# Substitutions in a minibinder modelled against bacterial alanine racemase

The target is a bacterial alanine racemase.

Target sequence: MPRCPSPSHAIIDLSAIAANLAVVRKRAGDRKVLFAVKADAYGHGAVEVSRYVEKHRYADWLAVATVAEGQELVEAGITLPILKLSPADPWDMDAAITSGIRLTVVDFDTLEAVSKAAVRLGITAKIHIAVDSGMGRIGLRPECLAELTAAADRAKGVEVEGVFTHLPISDVPEGAEFTRREIDTFMTAVSLIETHRGPFPLVHLANSGAILGHDLGKTSMVRAGIVGYGYDPNPHADRADLHPALSWISHVTFVKTVSVGDTIGYGRTWTASETTKIATVPVGYADGLSRGLSNKGHVLIRGSVHPIVGRICMDQFMVDLGPDSNVTVGDEVVLIGTQEDETLTADDMAELLGTISYEITCAISKRVDRYWVGQ

Starting binder sequence: SPEEEYQRLKREVRRLQRLVREAKEEGSPLEERYTEMLQRALRERRDARFRYMRDYQRRNGGDDDDDN

Predicted structure:
């Protein structure tokens, strides 16, 4: 059955993703590039993004956060290797193993569970061992890595494909010393183990911040996340020519003139100080536009910036056009993106909210249709 | 005013965008310098836009401390 277009849409420029991954590839040197497509490719559409990246070989690996995310890619015909970054979980472990999704082993209990499942299924499970060298999230400490690796090498049905850690503060200059020590600690542990067992096929530690700003040593893979979508994880840095890939576009549905003293929206939190024109836009917090932008945010219409006025509703918000505006119903409204020579980014929106660009794009709900361009 | 400063920087960005485009088309050695100037102007325009919108919200009750 044909569907009506949504009141707003996101445009994903695949050529921007290509340019961003070219920056990553250059920084990676001879290392493999893993591209994170978890959370529906940070809101950009995991299937379409992954197909494009695979077709053009812009990355060598993909990463997901859940087995279901990985299965979606496999069912869509993706053949690149897929790593589930979060710990292997008995609830969906069989599905991961039968789908060829690589599992993250974080301790002896996860190793045992993966080994038992792989033996029961008659399928070798490829694993990456996660080490906690400072993130505090998953994995045993580096001093435990030798024993865990030895156990994994003996485990039936298991193939140790890689070893990795994650860096909590690679993105800012004041974290540089901690990050360097963390890299040294991890690489020292890995190197010692390799003298006894031989090389790991894959050793990886770099996230977007480390790709842009750190010496990656003898690692063999990098993990591009936000950088591939066009943002430096440090929004104040100017370290690379990155191109934000996602635009968020709507239109004006209603225009009215209000008089001095008239109020807008729930709670009457905005009052007109002069006669002005008000536009209504069919985007609300159910679409992923944070209610926290009420009386704070702004949009582009006809190349000019316009403030959001009043509380953002579930499905709509209002903007002040000014008294002399020529804006009419149907005019384009840009929430994220470029209009004429002005640009609004997810970093801009994030700054107003005290959050990060990742949350902004991830929050755009499935009710907002995605369109992929720039192939 | 904040609005006037924003509009001035918007015009400056337009000027620098033209200079970068022309330098690229001519193969000028100034392309890199104009690109650096443009990147600075874009950041300055962004900051001016935020100040303009914050000033707007202050004038229209956004930061009114009479909210009991």
């Amino acid at each position: 059955m044909p569907r009506c277009p949504s009141p707003s849409h996101a445009i994903i420029d695949l050529s921007a993703i290509a340019a961003n991954l070219a920056v990553v590839r250059k920084r990676a040197g001879d290392r493999k590039v893993l591209f994170a497509v978890k959370a529906d490719a940070y809101g950009h559409g995991a299937v379409e993004v992954s197909r494009y990246v695979e077709k053009h070989r812009y990355a060598d690996w993909l990463a997901v956060a859940t087995v279901a995310e990985g299965q979606e890619l496999v069912e869509a015909g993706i053949t690149l290797p897929i790593l589930k970054l979060s710990p292997a979980d008995p609830w969906d472990m069989d599905a991961a193993i039968t789908s060829g999704i690589r599992l993250t082993v974080v301790d002896f209990d996860t190793l045992e569970a993966v080994s038992k499942a792989a033996v029961r299924l008659g399928i070798t499970a490829k694993i990456h061992i996660a080490v906690d060298s400072g993130m505090g999230r998953i994995g045993l400490r580096p001093e435990c890595l030798a024993e865990l690796t030895a156990a994994a090498d003996r485990a039936k049905g298991v193939e140790v494909e890689g070893v990795f850690t994650h860096l909590p503060i690679s993105d800012v200059p004041e974290g540089a010393e901690f990050t360097r020590r963390e890299i040294d600690t991890f690489m020292t542990a890995v190197s010692l183990i390799e003298t006894h067992r031989g090389p790991f096929p894959l050793v990886h530690l770099a996230n977007s911040g480390a790709i842009l700003g750190h010496d990656l040593g003898k690692t063999s893979m990098v993990r591009a996340g936000i950088v591939g979508y066009g943002y430096d994880p440090n929004p104040h840095a100017d370290r690379a020519d990155l191109h934000p890939a996602l635009s968020w576009i709507s239109h004006v549905t209603f225009v009215k003139t209000v008089s001095v003293g008239d109020t807008i929206g729930y709670g009457r939190t905005w009052t007109a100080s002069e006669t002005t024109k008000i536009a209504t836009v069919p985007v609300g917090y159910a679409d992923g536009l944070s209610r926290g932008l009420s009386n704070k945010g702004h949009v582009l219409i006809r190349g000019s910036v316009h403030p959001i006025v009043g509380r953002i509703c579930m499905d709509q918000f209002m903007v002040d056009l000014g008294p002399d505006s020529n804006v009419t119903v149907g005019d384009e409204v840009v929430l994220i993106g470029t209009q004429e020579d002005e640009t609004l980014t997810a970093d801009d929106m994030a700054e107003l909210l005290g959050t990060i660009s990742y949350e902004i794009t991830c929050a755009i709900s499935k009710r907002v249709d995605r369109y992929w361009v720039g192939q | 005013s904040p609005e006037e400063e924003y509009q001035r920087l918007k015009r400056e960005v337009r000027r620098l965008q033209r200079l970068v485009r022309e330098a690229k088309e001519e193969g000028s050695p100034l392309e890199e310098r104009y690109t650096e100037m443009l990147q600075r102007a874009l950041r300055e325009r962004r900051d001016a836009r935020f100040r303009y919108m914050r000033d707007y919200q202050r004038r229209n009750g956004g930061d009114d401390d009479d909210d009991n």

All structures and effects described here were computed rather than measured, with each outcome drawn from a comparison of predicted interfaces.

## Step 1: Y6F

Y6F was predicted to weaken binding greatly relative to the starting design. Tyr6, in the binder's first helix, had rested against the target's Val305 and hydrogen-bonded to its Glu342. With phenylalanine there, the binder could not be placed reliably. Only the hydroxyl had been removed, which suggests that the bond to Glu342 mattered.

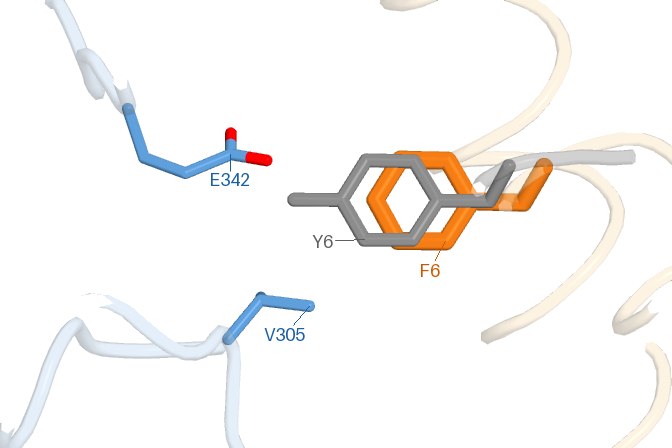
Y6F is shown near Val305 and Glu342, with the old side chain in gray, the new one in orange and the target's residues in blue. Throughout, dashed lines are the polar contacts of just the one model drawn; the text follows the consensus of the predictions, so the two can differ.

## Step 2: F50I

With F50I, predicted binding was much weaker, and the position of the binder became uncertain. Phe50, in the second helix, had lain across the target's His298, Asp348, Glu351 and Leu352. Isoleucine is also hydrophobic, but it is shorter and branches near the backbone, so it probably could not cover the same surface as a flat ring.

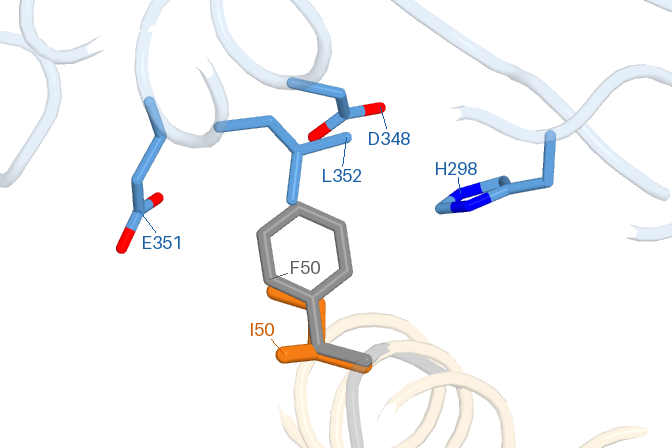
F50I is shown with the target's His298, Asp348, Glu351 and Leu352.

## Step 3: R49L

The calculation strongly disfavored R49L. From the second helix, Arg49 had formed salt bridges with the target's Glu342 and Asp348, hydrogen-bonded to His298 and the Thr343 backbone, and leaned against Val305 and Leu344. Leucine could offer only the nonpolar part of that network, and no credible complex emerged.

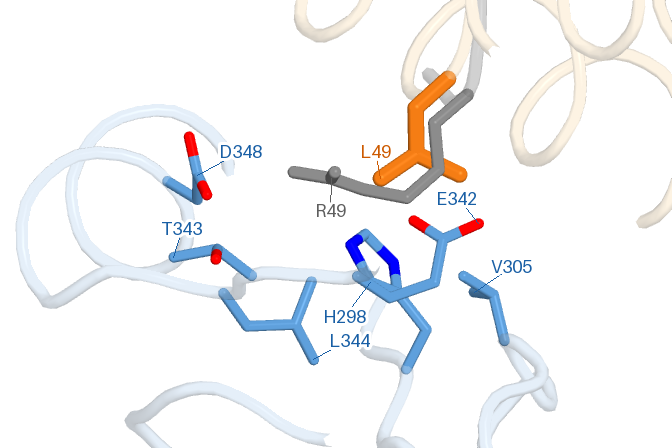
R49L is shown among the target's His298, Val305, Glu342, Thr343, Leu344 and Asp348.

## Step 4: Q17D and F50R

The variant carrying Q17D and F50R was expected to be a far weaker binder, and it had no dependable placement. Gln17, in the first helix, had only grazed the target's Asp341, but an aspartate there might repel it. Arginine at binder position 50 might seem suited to the target's Asp348 and Glu351, yet it meant giving up the aromatic ring. Either substitution could have been responsible.

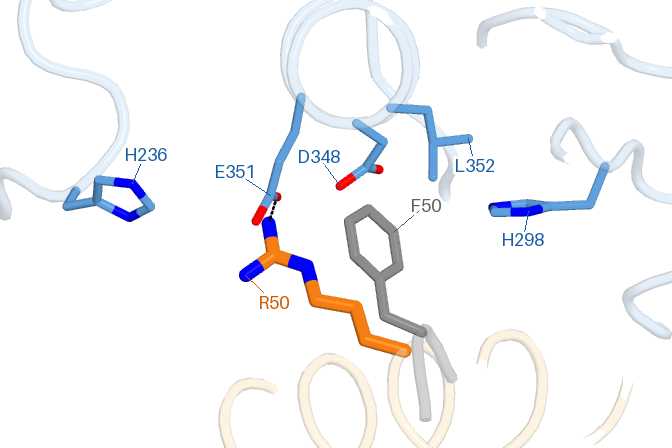
F50R is shown near the target's His236, His298, Asp348, Glu351 and Leu352.

## Step 5: R14Q and R46A

Under R14Q and R46A, the modelled interface deteriorated sharply. Arg14, in the binder's first helix, had formed a salt bridge with the target's Asp341, while Arg46, in the second, had paired with Asp348 and Glu351. Stripping both positive charges from an acidic contact surface plausibly explains why the binder's position became doubtful, although their separate contributions remained unknown.

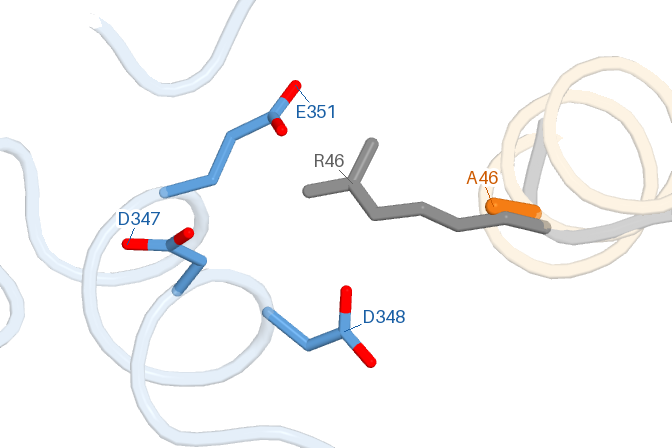
R46A is shown near the target's Asp347, Asp348 and Glu351, with the variant laid onto the earlier design's pose.

## Step 6: R43E and R45I

Together, R43E and R45I were predicted to weaken binding severely, leaving no trustworthy model of the complex. In the second helix, Arg43 had formed a salt bridge with the target's Asp238, and Arg45 had engaged the Glu342 carboxylate and the Asp341 backbone. Glutamate reversed one charge, and isoleucine could make neither polar interaction of the other arginine. Both were plausible causes, and the starting design remained the running best.

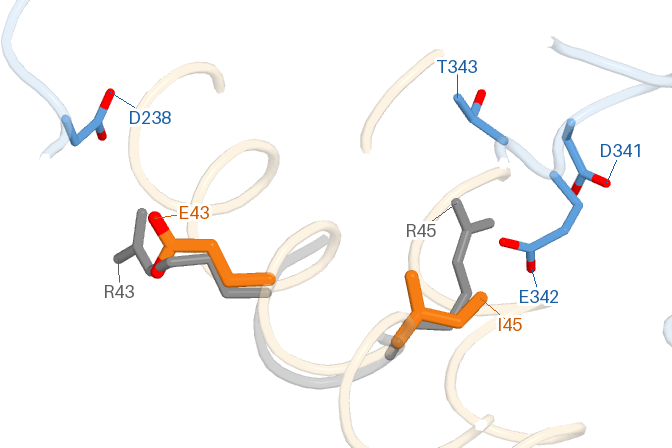
R43E and R45I are shown near the target's Asp238, Asp341, Glu342 and Thr343, with the variant laid onto the earlier design's pose.

## Step 7: N60H and G62I

Predicted binding was stronger with N60H and G62I. At the end of the second helix, His60 kept the hydrogen bond that Asn60 had made to the target's Ser273 and also settled against Trp270. In the following loop, Ile62 reached the target's Asn295, whereas glycine had made no lasting contact.

Elsewhere, the binder's Gln57 lost its hold on Asn295, and its Phe50 drew away from Glu351. The added packing apparently outweighed these losses, though neither substitution could be credited alone. Both were carried into the running best.

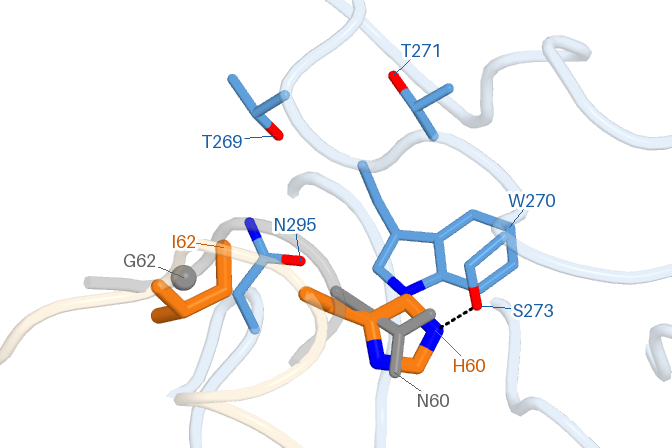
N60H and G62I are shown with the target's Thr269, Trp270, Thr271, Ser273 and Asn295.

## Step 8: R49N

R49N gave a design expected to be a much weaker binder than the running best, with no convincing position on the target. Unlike leucine, asparagine can form hydrogen bonds. It is short and uncharged, however, and presumably could not span the target's His298, Glu342, Thr343 and Asp348 as the binder's Arg49 had.

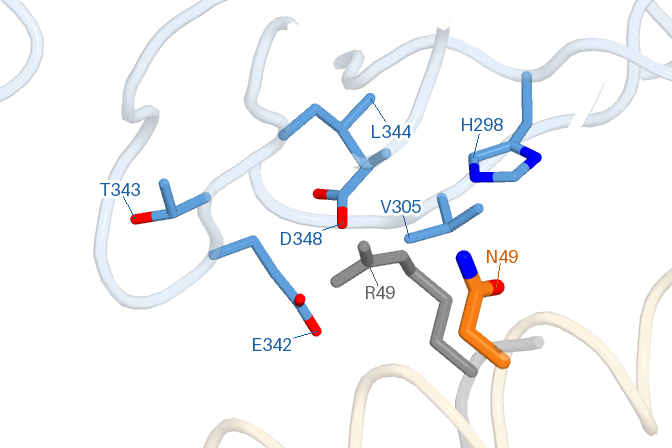
R49N is shown among the target's His298, Val305, Glu342, Thr343, Leu344 and Asp348.

## Step 9: K10R

The modelled interface improved with K10R. Lys10, in the first helix, had hydrogen-bonded to the backbone of the target's Gly303. Arginine preserved that bond and added a salt bridge to Asp341, probably because its broad guanidinium group could serve both partners at once. The binder's Phe50 also regained contact with Glu351. K10R joined the running best.

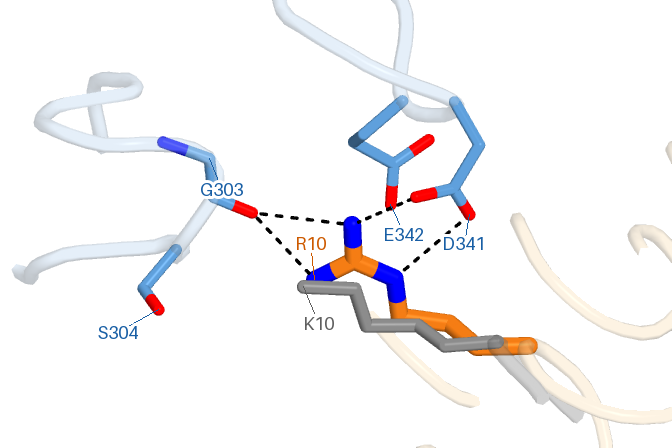
K10R is shown near the target's Gly303, Ser304, Asp341 and Glu342.

## Step 10: F50K and Y56W

F50K with Y56W was heavily disfavored by the calculation, which could not settle on a binding position. Tyr56, in the second helix, had sat against the target's Pro307, Val309 and Asp320 and hydrogen-bonded to Trp270 and Asp320. Tryptophan is bulkier and lacks the hydroxyl, so it may have fitted poorly. Lysine simultaneously removed the binder's Phe50 ring, whose replacement had already been costly in step 2, so the tryptophan could not be judged separately.

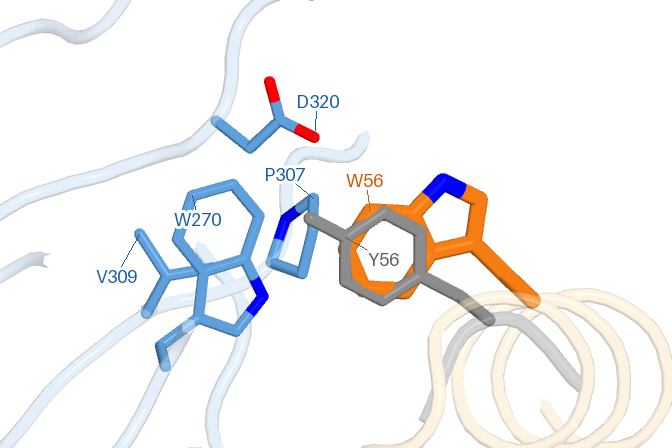
Y56W is shown with the target's Trp270, Pro307, Val309 and Asp320.

## Step 11: R10L and Y56V

Predicted binding became far weaker when R10L was combined with Y56V, and the modelled placement was unreliable. Leucine could not reproduce the polar contacts of the binder's Arg10 with the target's Gly303 and Asp341. Valine offered neither the ring that Tyr56 had set against Pro307 and Val309 nor its hydroxyl. Either loss, or both, could account for the result.

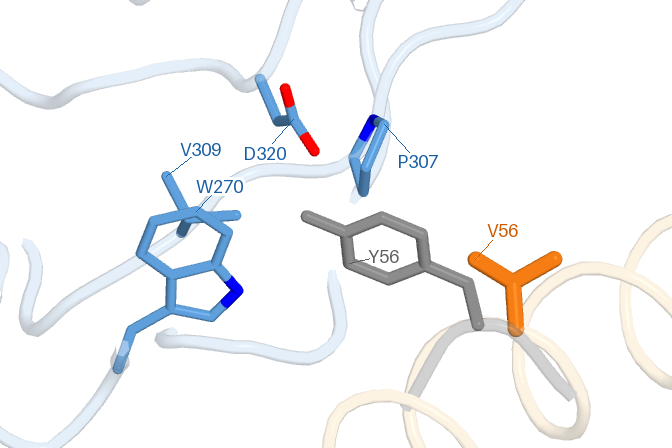
Y56V is shown with the target's Trp270, Pro307, Val309 and Asp320.

## Step 12: R49Q

R49Q was predicted to weaken binding by a wide margin. The complex could still be modelled, with the binder's Gln49 hydrogen-bonding to the target's His298 and Glu342 and touching Val305. Gone were the salt bridges to Glu342 and Asp348, the bond to the Thr343 backbone and the contact with Leu344. Taken with leucine and asparagine, this suggested that the site needed arginine's combination of reach and positive charge.

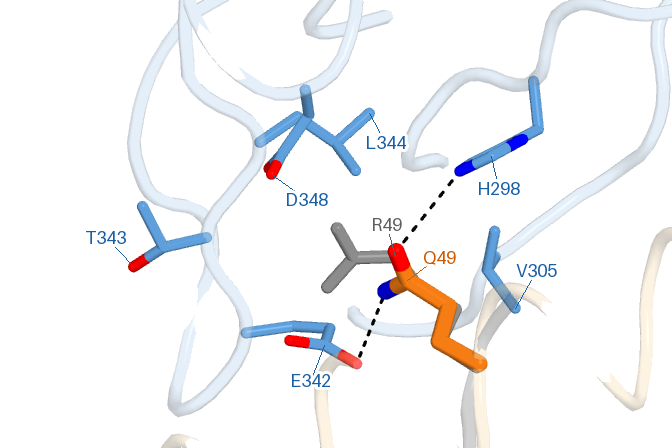
R49Q is shown among the target's His298, Val305, Glu342, Thr343, Leu344 and Asp348.

## Step 13: Q39H and Q57Y

The calculation favored Q39H with Q57Y, both in the second helix. Like the glutamine before it, His39 merely brushed the target's Asp238. Gln57 had been only loosely near the target's Asn295 and Lys296, whereas Tyr57 nestled against Asn295, Lys296, Pro307 and Ile308 and hydrogen-bonded to the backbone of Lys296, Gly297 and Ile308. The contacts pointed to the tyrosine as the likelier source of the gain, although it was not tested alone. Both substitutions entered the running best.

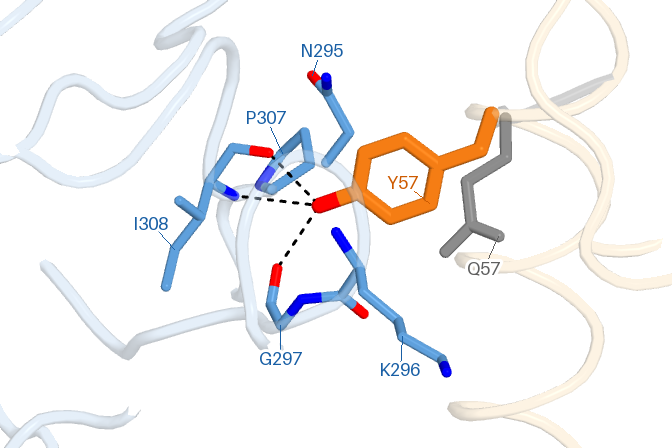
Q57Y is shown with the target's Asn295, Lys296, Gly297, Pro307 and Ile308.

## Step 14: D64E

D64E left predicted binding essentially unchanged. Asp64, in the binder's acidic tail, had made only glancing contact with the target's Lys296, and glutamate found no consistent partner. Lengthening a peripheral side chain while keeping its charge seemed to matter little, and the running best retained aspartate.

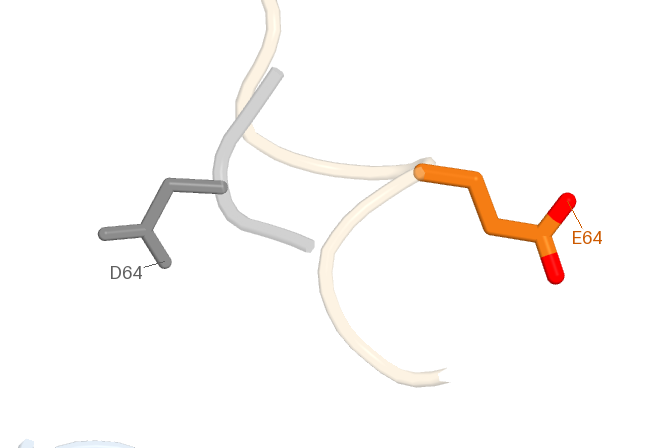
D64E is shown with the old binder laid onto the new pose and no target residue close enough to be drawn.

## Step 15: R45M and Y57S

The modelled interface deteriorated badly with R45M and Y57S, to the point that the binder could no longer be positioned with any certainty. Its Arg45 had by then been forming salt bridges with the target's Asp341 and Glu342, which neutral methionine could not do. Serine kept a hydroxyl at binder position 57, but probably too close to the helix to reach the target's backbone, and without a ring to fill the space. The two effects could not be separated.

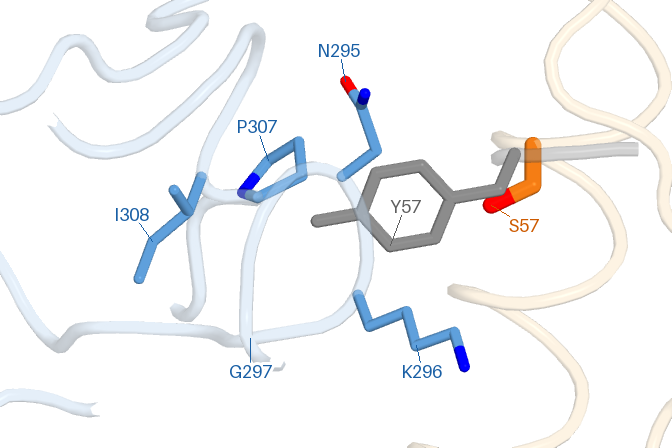
Y57S is shown with the target's Asn295, Lys296, Gly297, Pro307 and Ile308.

## Step 16: Y6H and Y57W

The design with Y6H and Y57W was expected to be a weaker binder, and neither substitution was kept. The binder's His6 preserved the hydrogen bond to the target's Glu342 but lost contact with Val305. Its Trp57 covered the same residues as tyrosine, plus Val309, but made none of the hydrogen bonds to the target's backbone. The binder's Arg45 also lost its salt bridge to Asp341, and its Tyr52 left Val305. Each new ring seemed to do only part of a tyrosine's job, though their shares of the decline were unresolved.

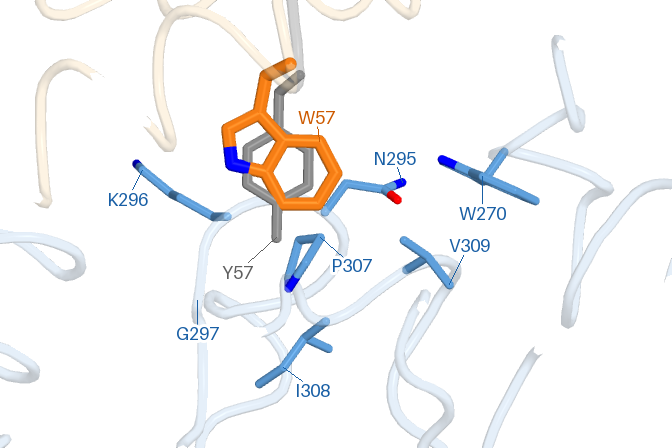
Y57W is shown with the target's Trp270, Asn295, Lys296, Gly297, Pro307, Ile308 and Val309.

## The final design and what the target wants

The best design overall came from step 13 and carried K10R, Q39H, Q57Y, N60H and G62I. Its interface was modelled with confidence, and its predicted binding was far stronger than that of the starting design.

Final binder sequence: SPEEEYQRLRREVRRLQRLVREAKEEGSPLEERYTEMLHRALRERRDARFRYMRDYYRRHGIDDDDDN

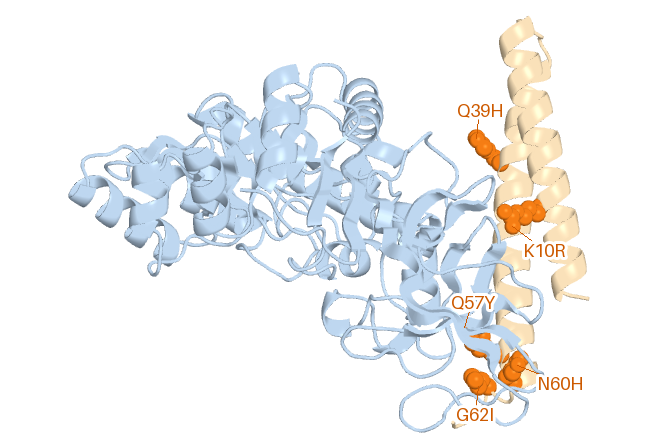
The final complex is shown with the target in pale blue, the binder in pale orange and the side chains that differ from the start as orange spheres.

The predictions favored arginines facing the target's acidic patch of Asp341, Glu342, Asp348 and Glu351. The evidence was clearest for the binder's Arg49 and Arg10. Its Arg14, Arg45 and Arg46 also formed salt bridges, but were replaced only alongside other residues.

Next to these charges, the calculation favored aromatic side chains: Phe50 over the target's His298, Asp348 and Glu351, and tyrosines at binder positions 6, 56 and 57, where packing came together with hydrogen bonding. Support for the last two rested on paired substitutions, as did that for His60 and Ile62, which extended the interface over the target's Trp270 and Asn295. The binder's Tyr52 and Met53 supplied nonpolar contact around Val305 but were never varied.

The predictions argued against neutralizing the interface arginines, replacing Phe50 with an aliphatic or basic residue, or trading the tyrosines for side chains that offered only packing or only polarity.